A loop tyrosine stood out at this site on a putative glycosyltransferase from Gammaproteobacteria, beside a helical surface bearing more tyrosines. The binder was an 87-residue minibinder. All structures and binding effects here were computed, not measured.

Target: MPTPTIIKTLATQREKPSVSVVTPTWNRSAFLPYLLYMYRYQDYPADRRELIILDDSPQSHQHIIDRLTNGTPEAFNIRYIHHPEKLPLGKKRNMLNELARGEYILCMDDDDYYPADKISYTIAMMQKKPGAHLRFRPDPHLVQPHQSHLSKPQLRPA

Starting binder: MSEEQAILMAEFLDALLRYQRLRRAGLLSPEEEQEFRERILEFLRRRFGDRAAEFVEELEEYFRSDRDLDDRQLRRMFRFYRRNFGQ

Predicted complex (target, then binder):
């Protein structure tokens, strides 16, 4: 029995790296319920992912998040942040990247469809690319064509 | 469409997610499945009337199957959602 090989594989394997899904939003409260549904429906392990929503609408939409999580968004690893002043989109993206705790950062737009394997597929593809294993998180100050391209074009509404 | 209607749709989506988890876990009797199906369809018809007809048809197809919602069904539900509750 090749016991040493099995132990080494288990000890060094990063099969399900942590993932931060980030979503900037403004005055689109009607889409937040569907975004939460699609995030919760992901096949990626719930304890290996988080959702961070940065909402710079004039008013908070915390009540929607609370309603859909029975008042405990943290139980689903959902972090909703209301910013009272409207921000440029680039600044919202930078703030979201700084808030992210995951080894990988994926963007989900507030008005797009995402299939249940969006996270798991994207991570698998990133782990197979020759250069991807050198960068586990997108640089918050640089465009990451692999991750940005995969998360955006794949998620256009049908 | 009002914020209240978006919240009601959110409650429906949450209920559908709970139903799907319970069905997959084998925790629903046939009678409980039928009762849930009838309540969900009645809720949609009552709250959205004829606007929900296409959505009701999709859910009836889903309920007849033993599978979780597939990508095609979810995309059609998303298009319904956008038409009726999006900007």
């Amino acid at each position: 029995m090749p016991t040493p090989t099995i132990i080494k594989t288990l000890a060094t394997q990063r099969e399900k790296p942590s993932v931060s899904v980030v979503t900037p939003t403004w005055n689109r409260s009607a889409f937040l319920p569907y975004l939460l549904y699609m995030y919760r429906y992901q096949d990626y392990p719930a304890d290996r992912r988080e959702l961070i929503i940065l909402d710079d609408s004039p008013q908070s939409h915390q009540h929607i998040i609370d309603r859909l999580t029975n008042g405990t968004p943290e139980a689903f690893n959902i972090r909703y942040i209301h910013h009272p002043e409207k921000l440029p989109l680039g600044k919202k993206r930078n703030m979201l990247n700084e808030l992210a705790r995951g080894e990988y950062i994926l963007c989900m737009d507030d008005d797009d469809y995402y299939p249940a394997d969006k996270i798991s597929y994207t991570i698998a593809m990133m782990q197979k690319k020759p250069g991807a294993h050198l960068r586990f998180r997108p640089d918050p100050h640089l465009v990451q064509p692999h991750q940005s391209h995969l998360s955006k074009p794949q998620l256009r509404p049908a | 469409m009002s914020e209240e209607q978006a919240i009601l749709m959110a409650e429906f989506l949450d209920a559908l997610l709970r139903y799907q988890r319970l069905r997959r876990a084998g925790l629903l009797s046939p009678e409980e499945e039928q009762e849930f199906r009838e309540r969900i369809l009645e809720f949609l018809r009552r709250r959205f009337g004829d606007r929900a007809a296409e959505f009701v048809e999709e859910l009836e197809e889903y309920f007849r199957s033993d599978r979780d919602l597939d990508d095609r069904q979810l995309r059609r539900m998303f298009r319904f959602y956008r038409r009726n509750f999006g900007q």

The binder's first helix lay along the target's helices, while its fourth reached from target Phe31 to the loop tyrosine, Tyr113.

## Mutant 1: position 3

The first replacement was glutamate 3 to phenylalanine, in the binder's first helix, where the glutamate hydrogen-bonded to target His63. It probably left the binder holding the target far less tightly. No reliable complex emerged, perhaps because the bulky ring could not fit there.

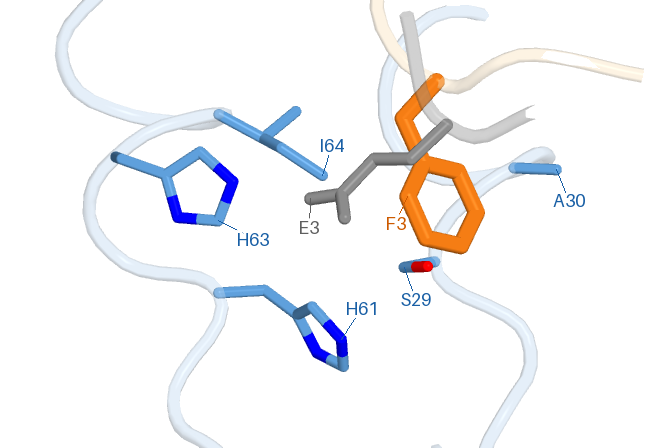
Glutamate 3 to phenylalanine near target His63 and Ile64, with the old side chain gray, the new one orange and target residues blue. The close-ups each come from a single predicted structure, whose polar contacts are dashed; only those that persist from model to model count as bonds in the text.

## Mutant 2: position 78

Next came phenylalanine 78 to isoleucine, in the fourth helix. The ring had rested against target Tyr34, Asp112 and Tyr113. Predicted binding worsened sharply, and the binder found no convincing placement. A short, branched side chain likely could not substitute for a flat ring among those tyrosines.

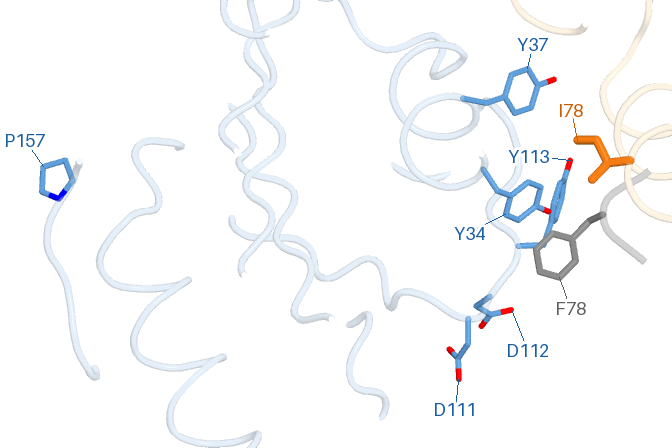
Phenylalanine 78 to isoleucine, with target Tyr34, Asp112 and Tyr113.

## Mutant 3: position 79

Arginine 79 to tyrosine changed a fourth-helix residue with no lasting target contact. The prediction was flat against the running best, still the starting design. The tyrosine only grazed target Asp112 and Tyr113, apparently too peripheral to matter.

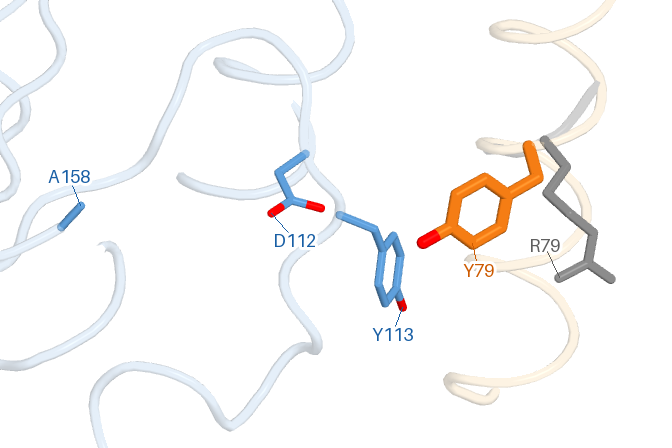
Arginine 79 to tyrosine, with target Asp112 and Tyr113.

## Mutant 4: positions 82 and 85

This mutant paired arginine 82 to phenylalanine with phenylalanine 85 to isoleucine, both in the fourth helix. Arg82 had leaned on target Phe31, and Phe85 had brushed target Ala30. The pair probably weakened binding greatly. With no dependable structure and neither replacement tried alone, the cause stayed open.

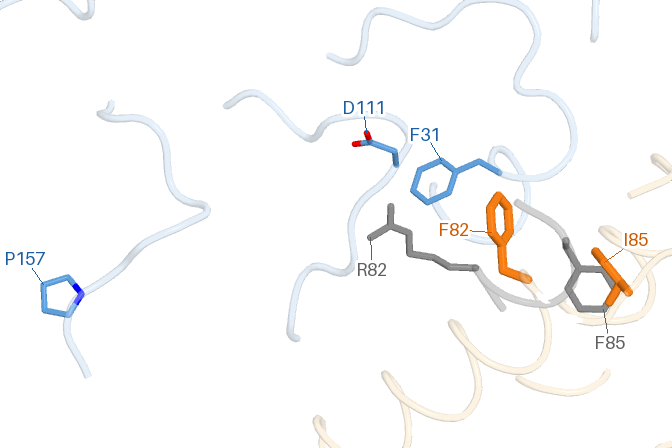
Arginine 82 to phenylalanine and phenylalanine 85 to isoleucine, with target Phe31.

## Mutant 5: positions 6 and 81

Alanine 6 to lysine came with tyrosine 81 to methionine. In the first helix, Ala6 had touched target Ala30. In the fourth, Tyr81 had hydrogen-bonded to that alanine's backbone and packed against target Phe31 and Tyr34.

Modelled binding fell steeply, leaving no trustworthy complex. Lysine may have crowded a tight spot, or the loss of tyrosine's ring and hydroxyl may have been responsible.

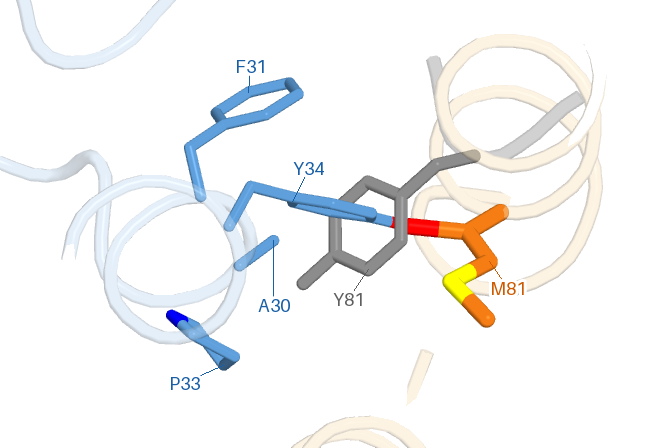
Tyrosine 81 to methionine, with target Ala30, Phe31 and Tyr34.

## Mutant 6: positions 36 and 47

Phenylalanine 36 to tryptophan and arginine 47 to asparagine altered the binder's second helix, where neither residue steadily touched the target. Predicted binding went up, and this became the running best. The new residues made no steady contact either, and binder Leu17 lost target Tyr37, so the contacts did not explain the gain.

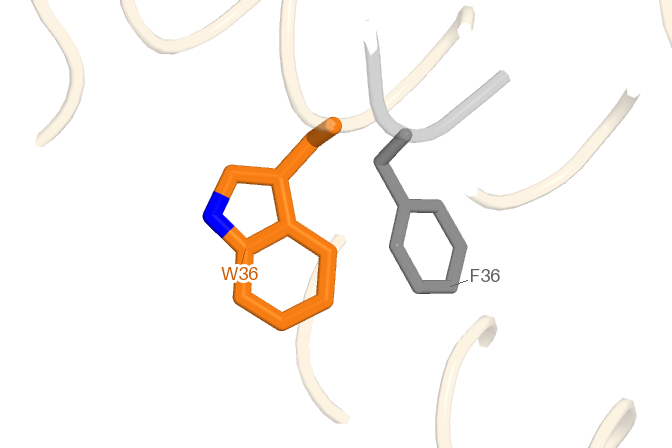
Phenylalanine 36 to tryptophan, with no target residue close enough to draw.

## Mutant 7: position 7

Isoleucine 7 to tryptophan replaced a first-helix residue nestled against target Ile64, Arg67 and Leu68. The binder probably gripped far less tightly. No credible arrangement was found, suggesting that the indole was too large for this patch.

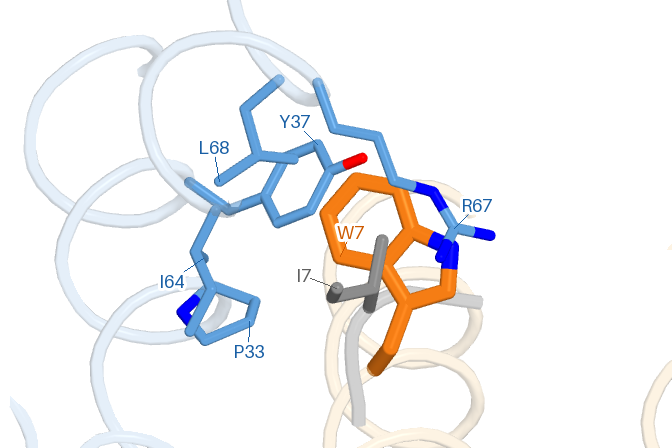
Isoleucine 7 to tryptophan, with target Ile64, Arg67 and Leu68.

## Mutant 8: position 74

Leucine 74 to histidine changed a fourth-helix residue lying against target Tyr41 and Tyr113. Computed binding improved greatly, making this the running best.

Histidine kept both neighbors, and its flat, polar ring may have suited tyrosines better than leucine did. Binder Leu17 also regained target Tyr37 and reached Arg40. The gain came despite binder Ala6 leaving target Ala30 and binder Arg21 approaching the like-charged target Arg49.

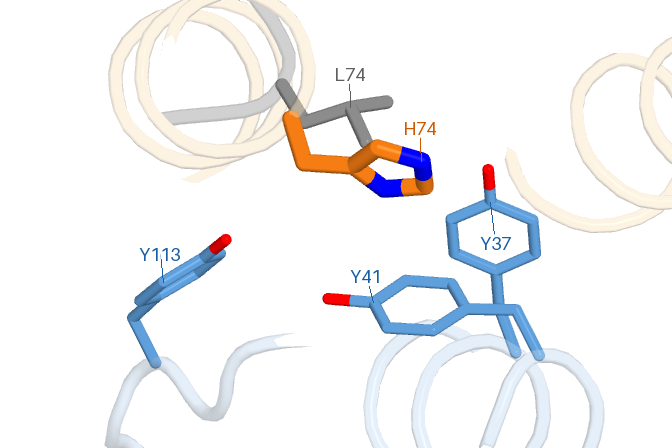
Leucine 74 to histidine, with target Tyr37, Tyr41 and Tyr113.

## Mutant 9: position 86

Glycine 86 to aspartate fell in the binder's tail, where glycine had skimmed target Phe31. Predicted binding was down against the running best. Aspartate made no steady contact, and binder Met77 lost target Tyr37. The tail may have needed glycine's flexibility, or a charge may have sat poorly near Phe31.

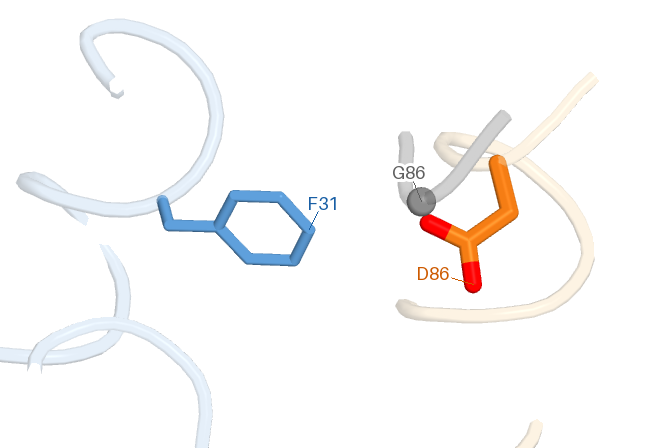
Glycine 86 to aspartate, with target Phe31.

## Mutant 10: positions 71 and 78

Aspartate 71 to glutamate accompanied phenylalanine 78 to tyrosine in the fourth helix. Asp71 had hydrogen-bonded to target Tyr113, while Phe78 had contacted target Tyr34, Asp112 and Tyr113. The mutant probably bound about as tightly as the running best.

The longer glutamate kept the Tyr113 bond and added bonds to target Tyr41 and the Ala116 backbone. Tyr78 bonded to the backbone of target Asp111. These additions may only have repaid the cost of taking polar groups out of water.

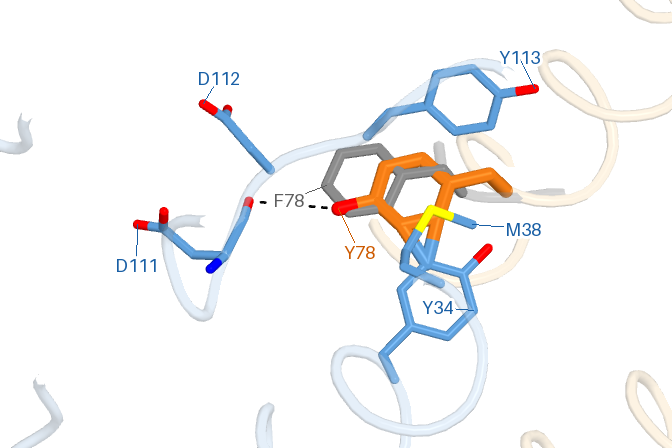
Phenylalanine 78 to tyrosine, with target Tyr34, Asp111, Asp112 and Tyr113.

## Mutant 11: position 78

Phenylalanine 78 to tyrosine was then tried alone, at the same spot against target Tyr34, Asp112 and Tyr113. Predicted binding held. Tyrosine preserved that packing and again bonded to the target Asp111 backbone. Given the isoleucine result, the ring seemed to matter and the hydroxyl seemed optional.

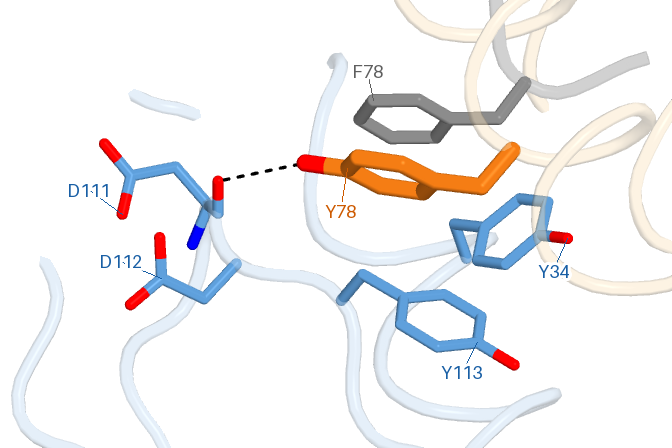
Phenylalanine 78 to tyrosine, with target Tyr34, Asp111, Asp112 and Tyr113.

## Mutant 12: position 71

Aspartate 71 to tyrosine replaced the carboxylate that hydrogen-bonded to target Tyr113. Modelled binding came out below the running best. The ring packed against target Tyr113 and Pro115 but lost the bond, which glutamate had kept. Packing apparently could not compensate.

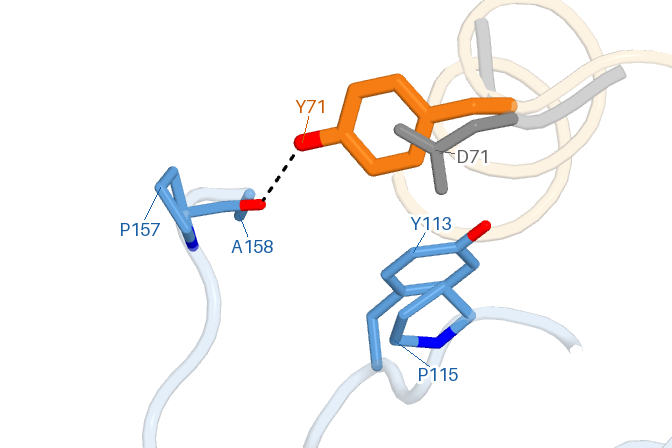
Aspartate 71 to tyrosine, with target Tyr113 and Pro115.

## Mutant 13: position 75

Arginine 75 to glycine removed a fourth-helix side chain lying against target Tyr113. This probably loosened binding. Glycine scarcely reached that tyrosine, and hydrogen bonds from binder Asp71 to Tyr113 and binder Phe78 to target Tyr34 disappeared. Lost packing and a floppier helix could both have contributed.

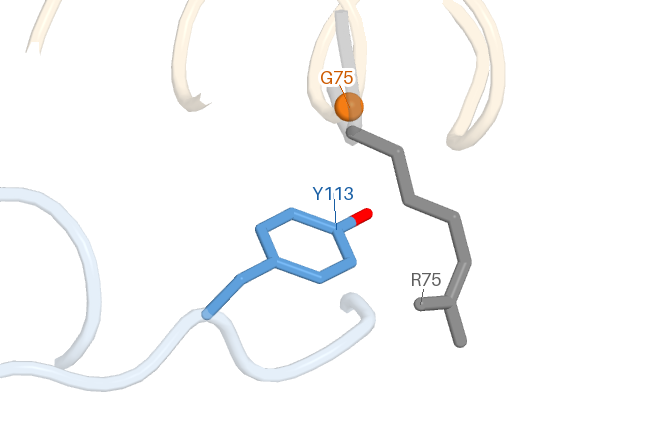
Arginine 75 to glycine, with target Tyr113.

## Mutant 14: position 71

Aspartate 71 to proline again changed the hydrogen-bond partner of target Tyr113. Predicted binding worsened. Proline made only glancing contact, and new bonds from binder His74 to target Tyr37 and Tyr113 did not make up the difference. As with tyrosine, the missing carboxylate was a likely cause.

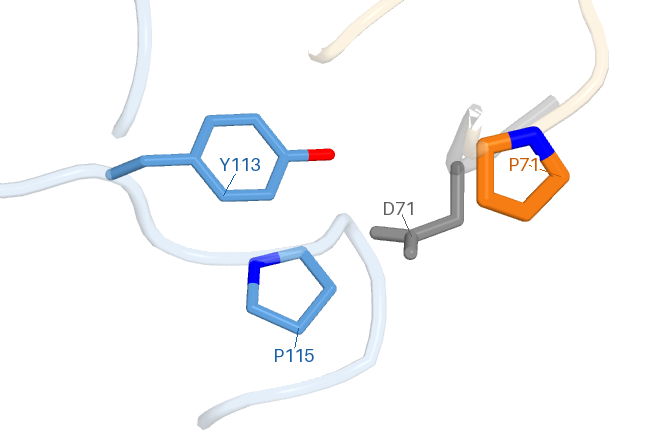
Aspartate 71 to proline, with target Tyr113 and Pro115.

## Mutant 15: position 3

Glutamate 3 to serine shortened a first-helix residue that hydrogen-bonded to target His63 and also lay against Ile64. Computed binding rose above the running best, and the replacement was kept.

Serine made no steady contact, but its neighbors shifted: binder Met1 met target Ala30, Ala6 met target Ile64 and Ala10 met target Arg67. Binder Glu4 lost a salt bridge to Arg67, and binder Ile7 left Ile64 and Leu68. Taken with the phenylalanine result, this suggested that a small side chain let the helix settle better.

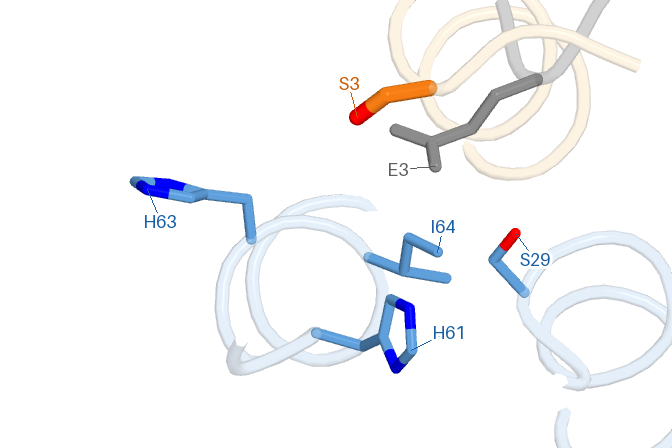
Glutamate 3 to serine, with target His63 and Ile64.

## What the target favored

The best design carried glutamate 3 to serine, phenylalanine 36 to tryptophan, arginine 47 to asparagine and leucine 74 to histidine. It was predicted to bind far better than the start.

Final binder: MSSEQAILMAEFLDALLRYQRLRRAGLLSPEEEQEWRERILEFLRRNFGDRAAEFVEELEEYFRSDRDLDDRQHRRMFRFYRRNFGQ

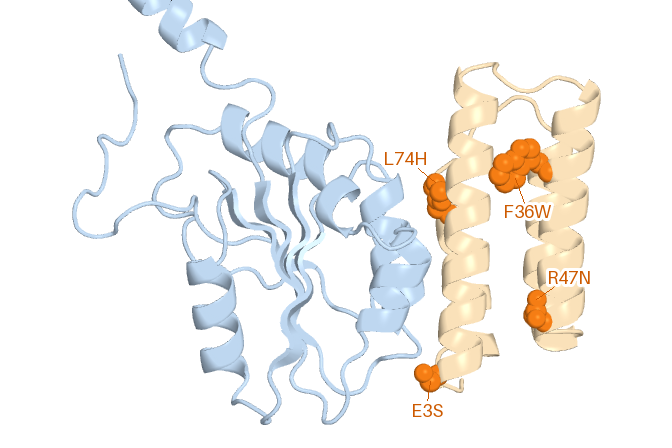
The final complex, with the target pale blue, the binder pale orange and the changed side chains as orange spheres.

Around target Tyr113, the predictions favored a carboxylate at binder position 71, histidine at 74, arginine over glycine at 75 and an aromatic ring at 78. Binder Tyr81 and Arg82 covered target Ala30 and Phe31, though neither was tested alone.

Along the binder's first helix, they favored a small residue at 3 and isoleucine over tryptophan at 7. The final model also placed Leu13 and Leu17 against target tyrosines, with salt bridges from binder Glu11 and Asp14 to target Arg67 and Arg40. The predictions argued against bulky rings at 3 or 7, tyrosine or proline at 71, isoleucine at 78 and aspartate at 86.